# Editing a nanobody against a putative pre-16S rRNA nuclease

The target was a putative pre-16S rRNA nuclease from the Microgenomates group.

Target sequence: MRILGIDFGIAKIGLAITDNSLAQPLGVIKNHRETLNKIIQIIEQEGIERIVIGVSEGEIGQKAQEYGQRLKETTSLEVFFQDETLTTKEAIAKMIEAGKRKKYRQEKEDAFAAAIILQAYLDKQNV

Starting nanobody, numbered sequentially like the target: QVQLVESGGGLVQAGGSLRLSCAASRSLSDFSSMGWYRQAPGKQRELVADILITGVTDYADSVKGRFTIARDNAKNTAYLQMNSLKPEDTAVYYCNALYRRDIGLSLWGQGTQVTVSS

A model of the two together, with the target as the first chain:
Amino acid sequence: MRILGIDFGIAKIGLAITDNSLAQPLGVIKNHRETLNKIIQIIEQEGIERIVIGVSEGEIGQKAQEYGQRLKETTSLEVFFQDETLTTKEAIAKMIEAGKRKKYRQEKEDAFAAAIILQAYLDKQNV
Amino acid sequence: QVQLVESGGGLVQAGGSLRLSCAASRSLSDFSSMGWYRQAPGKQRELVADILITGVTDYADSVKGRFTIARDNAKNTAYLQMNSLKPEDTAVYYCNALYRRDIGLSLWGQGTQVTVSS
């Protein structure tokens, strides 16, 4: 099953995709009015069957849920909301810090966050 | 060891064109995205153009319609075609690639200077 993971942000959206059962970072795109069509293009081209969106509390989490409803209405795909736990947030922070060490300067941290969110969803499916 | 090597920069008159190349030392299928960032003196580095392994592209608003990103998997190379160049496009241009399987890893080239004279 091909699943798209989304780390929703006001300015940028991080994307991840499954390859079998392992979440992989896909990329980061700007969040503006054309972005929904780009995500629909990915869904069609990659044969996405399910969408997972990370949600947190507060206004950003509400906007993420609204974005998920728009995707459901437009694509007719199942959209699942993955609550960001303390453990998930710690894993994202650790991965970002590891990438900032001497070897590499990072960009596209939101794609790593999307991959961690999607992997947390996949791990729950196996419990 | 994976390397990204930029080429194609230089001095050009306003209204002119340049094509930047970013050659990778391994297959482009190892990267989920490749793109170009630029940094002018005294400014923050900004995204110019990005292409995902899916073919989806993303451009800075300031370059839309003038710049085109593409990749050639057979040559392990990404290209940035820059048309209708303006003095404001003057910057060092860096190629970036995001690893497909290694969370936390991306690669940077050394940068290539683009200078657009009025």

Every structure and effect on binding described here is a computational call, based on how a prediction model judged the interface, rather than a measurement.

1. The first edit was D58E, in the nanobody's CDR2. D58 lay against target I29 and K30, hydrogen-bonded to the K30 backbone and formed salt bridges with K30 and K38. The modelled interface deteriorated. Glutamate kept everything except the K30 salt bridge, perhaps because its extra carbon placed the charge less well between the two lysines.

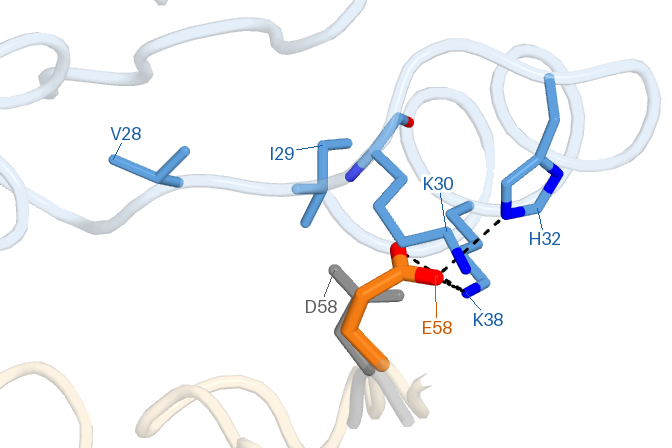
D58E near target I29, K30 and K38, with the old side chain gray, the new one orange and target residues blue. Here and below, any dashes link polar atoms that lie close in one sampled model; the text counts only contacts that most of the models share.

2. R100M replaced a CDR3 arginine that formed a salt bridge with target D19. The variant scored far below the starting design, still the incumbent, and had no reliable docked position. Methionine cannot pair with a carboxylate, and this version of the interface may have depended on that pairing.

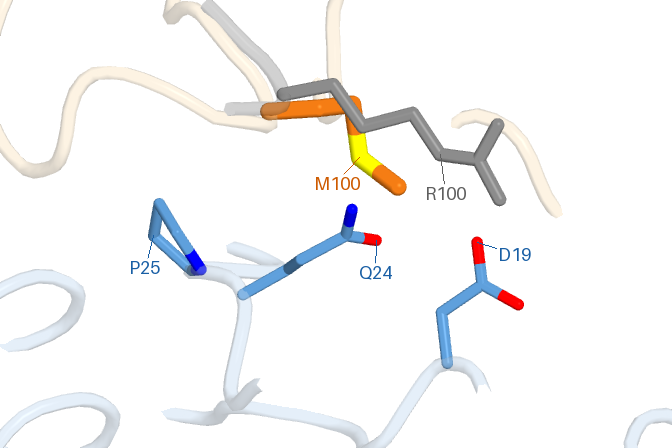
R100M overlaid on the incumbent's pose, near target D19, Q24 and P25.

3. In CDR1, S33L exchanged a serine hydrogen-bonded to target K108 for leucine. This was predicted to be severely damaging, leaving the binding mode uncertain. A branched hydrocarbon offers lysine no hydrogen-bond acceptor, which probably contributed.

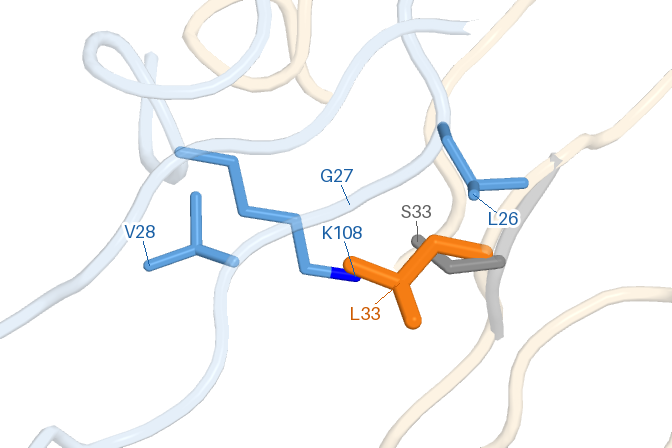
S33L overlaid on the incumbent's pose, near target G27, V28 and K108.

4. T54V swapped a hydroxyl for a methyl in CDR2, where threonine rested against target L26, I42 and E46. The variant came out far behind in the prediction, and the model could not place it with confidence. Valine may be a poor neighbor for the charged E46, but the contacts do not explain so large a drop.

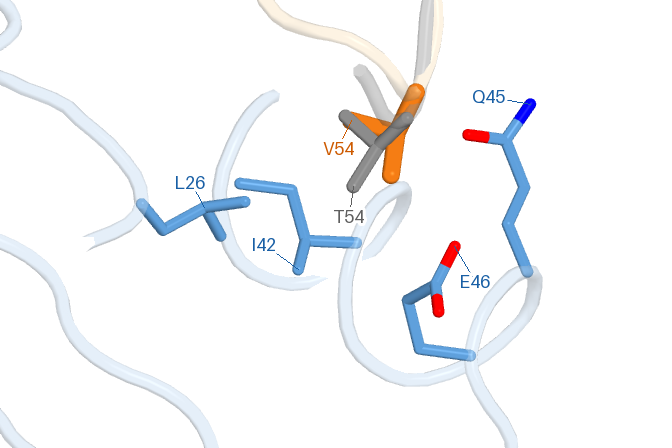
T54V beside target L26, I42, Q45 and E46.

5. D50Y put an aromatic ring in place of the CDR2 aspartate that paired with target K108. The modelled interface deteriorated sharply, and no convincing complex emerged. Lost charge and added bulk are both plausible causes.

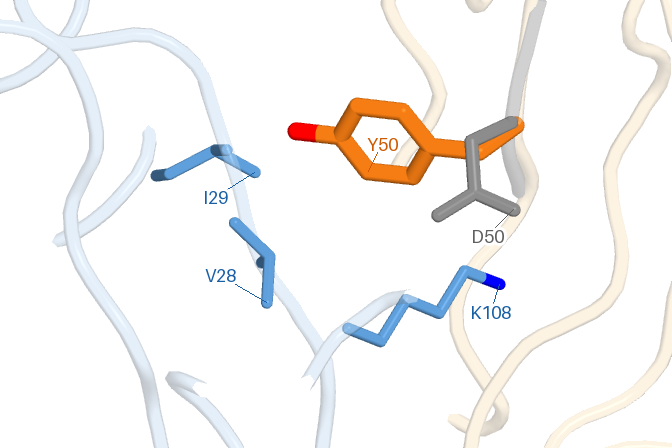
D50Y overlaid on the incumbent's pose, near target V28, I29 and K108.

6. S33Q returned to the serine bonded to target K108. The variant scored above the starting design and became the incumbent. Glutamine kept that bond, leaned on target G27 and added a hydrogen bond to the V28 backbone. Nanobody R45 also gained polar contacts with target Q106 and E107, although nanobody D50 lost its salt bridge. A long amide, able to donate and accept hydrogen bonds, seems suited to linking the target's strand with its lysine.

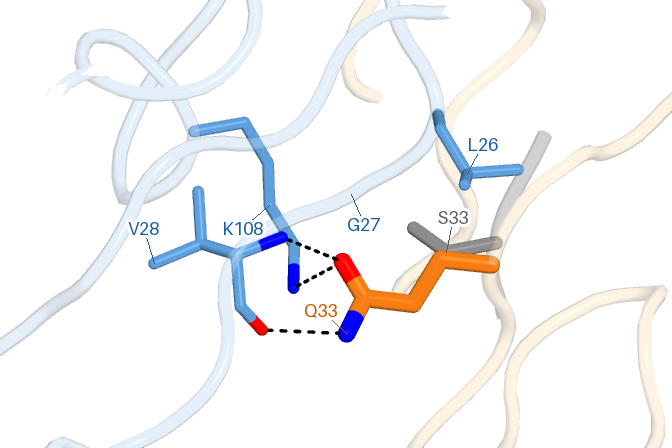
S33Q among target L26, G27, V28 and K108.

7. Q33N shortened the glutamine spanning target V28 and K108 by one carbon. The prediction put it far behind the incumbent, without a dependable pose. Asparagine probably lacked the reach to serve both partners, while being harder to accommodate than the original small serine.

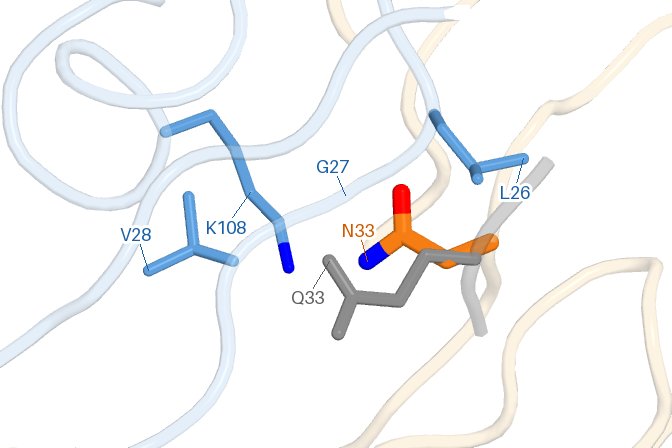
Q33N near target G27, V28 and K108.

8. Q33Y tried tyrosine at the same site, against target G27, V28 and K108. The edit was predicted to be highly damaging, and the docking was again unresolved. A rigid ring was likely too bulky beside the target's backbone. Q33 stayed.

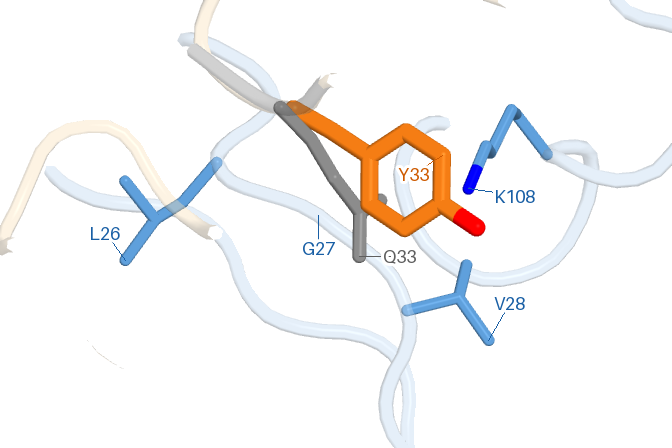
Q33Y overlaid on the incumbent's pose, near target G27, V28 and K108.

9. G104M added a side chain to a CDR3 glycine that only grazed target R105 and F112. The variant scored below the incumbent. Methionine reached target M95, but nanobody S106 lost its contacts with target R105 and the Q106 backbone, and nanobody R45 lost its bond to Q106. Glycine's flexibility may have helped seat the loop.

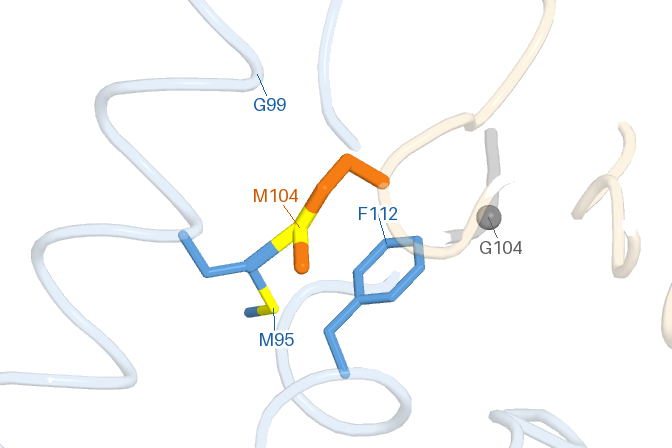
G104M near target M95, G99 and F112.

10. I53R introduced a positive charge in CDR2, where isoleucine just brushed target L26. The modelled interface improved, and the edit was carried forward. Arginine lay along L26 and formed a salt bridge with target E46, while nanobody D61 gained one with target K30. These gains apparently outweighed bringing the arginine close to the like-charged target R2.

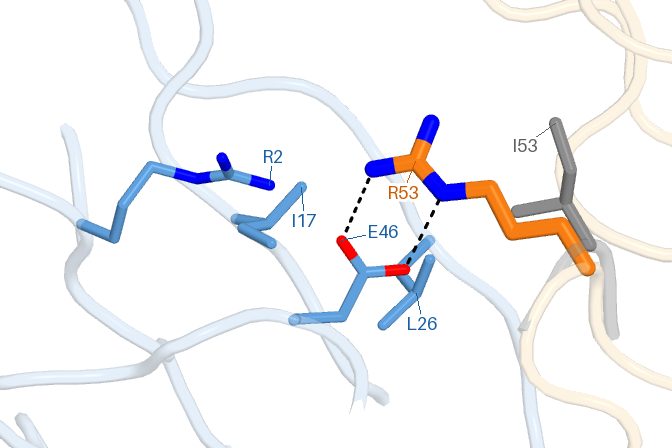
I53R among target R2, I17, L26 and E46.

11. V56I enlarged a CDR2 valine that nestled against K38, Q41 and I42 on a target helix. It came out behind in the prediction. Isoleucine still touched K38 and Q41, but both it and nanobody T54 lost contact with I42. The extra carbon may have nudged the loop off that hydrophobic spot.

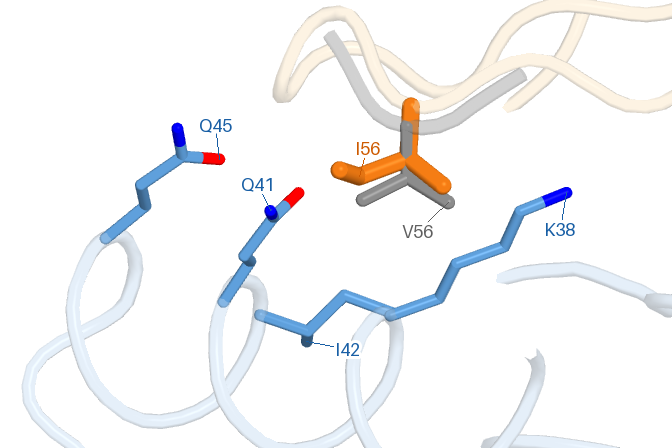
V56I beside target K38, Q41, I42 and Q45.

12. S106E altered a CDR3 serine that touched target R105 and K108 and hydrogen-bonded to the backbone at Y104 and Q106. The edit was predicted to be advantageous and joined the incumbent. Glutamate lay along target Q106, E107 and K108, bonding to the backbone of the last two, and nanobody D50 regained its salt bridge with K108. Carboxylates are good acceptors for backbone NH groups, so this one probably anchored the target's loop.

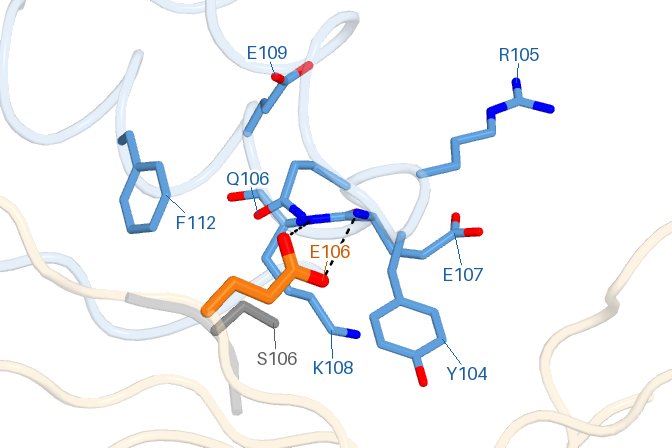
S106E beside the target stretch from Y104 to E109, and F112.

13. D58S removed the charge from the nanobody aspartate, which now contacted target I29 and K30 and had a salt bridge with K38 alone. The variant scored far below the incumbent and yielded no trustworthy pose. Together with D58E, this suggests that the site needs both aspartate's charge and its length.

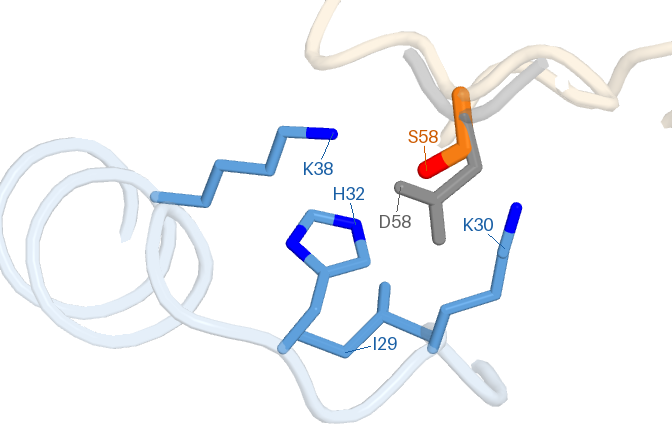
D58S overlaid on the incumbent's pose, near target I29, K30 and K38.

14. R100M was tried again, with nanobody R100 now hydrogen-bonded to target Q24 instead of paired with D19. This time the modelled interface improved, and the variant became the incumbent. Methionine rested against Q24, while nanobody R53 slipped off target L26. The intervening edits may have made the arginine's charge dispensable, though the contacts do not show why methionine was preferred.

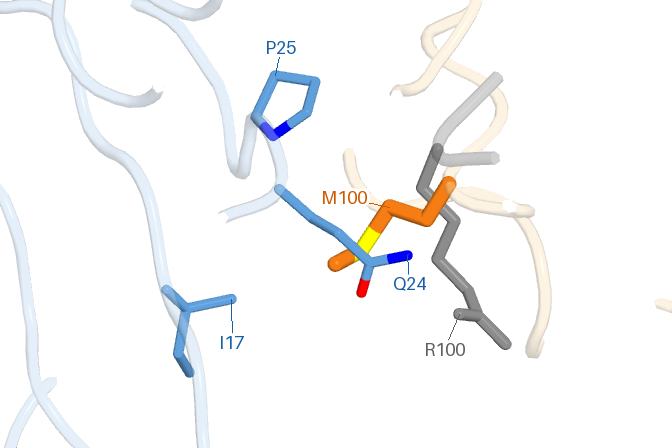
R100M near target I17, Q24 and P25.

15. Y59F removed the hydroxyl from a CDR2 tyrosine whose backbone hydrogen-bonded to target K30. The edit was predicted to be tolerated, scoring about level with the incumbent, and was not kept. Phenylalanine preserved the bond, as expected for a contact made by the main chain.

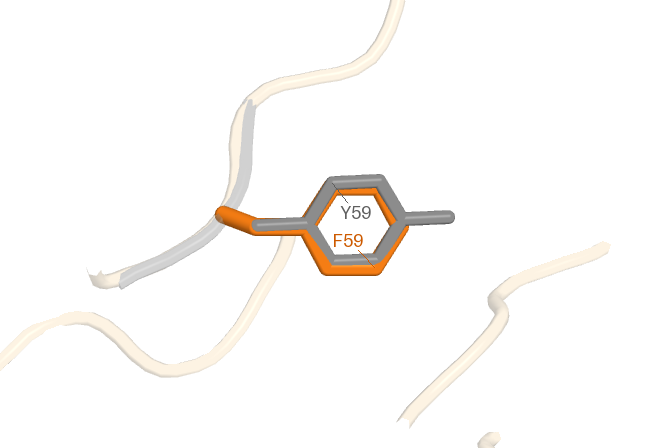
Y59F, with no target residue close enough to be drawn.

The best design combined S33Q, I53R, R100M and S106E. It had a confidently modelled interface and scored far above the starting nanobody.

Final sequence: QVQLVESGGGLVQAGGSLRLSCAASRSLSDFSQMGWYRQAPGKQRELVADILRTGVTDYADSVKGRFTIARDNAKNTAYLQMNSLKPEDTAVYYCNALYMRDIGLELWGQGTQVTVSS

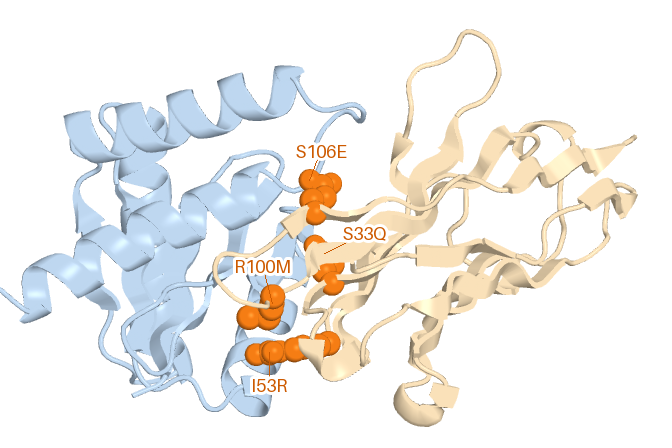
The final complex, with the target pale blue, the nanobody pale orange and the changed side chains as orange spheres.

Against this target, the predictions favor surrounding its K108 with polar and acidic nanobody residues: glutamine at 33, which also reaches the target's V28 backbone, aspartate at 50, and glutamate at 106 to hold the loop's backbone. In CDR2 they favor aspartate at 58 for target K30 and K38, arginine at 53 for target E46, and compact T54 and V56 against target I42. The hydroxyl of nanobody Y59 appears optional.

The predictions argue against leucine, asparagine or tyrosine at nanobody position 33, tyrosine at 50, valine at 54, isoleucine at 56, glutamate or serine at 58, and methionine in place of G104. Position 100 depends on context: arginine was favored while it paired with target D19, and methionine only in a later design where that pairing had gone.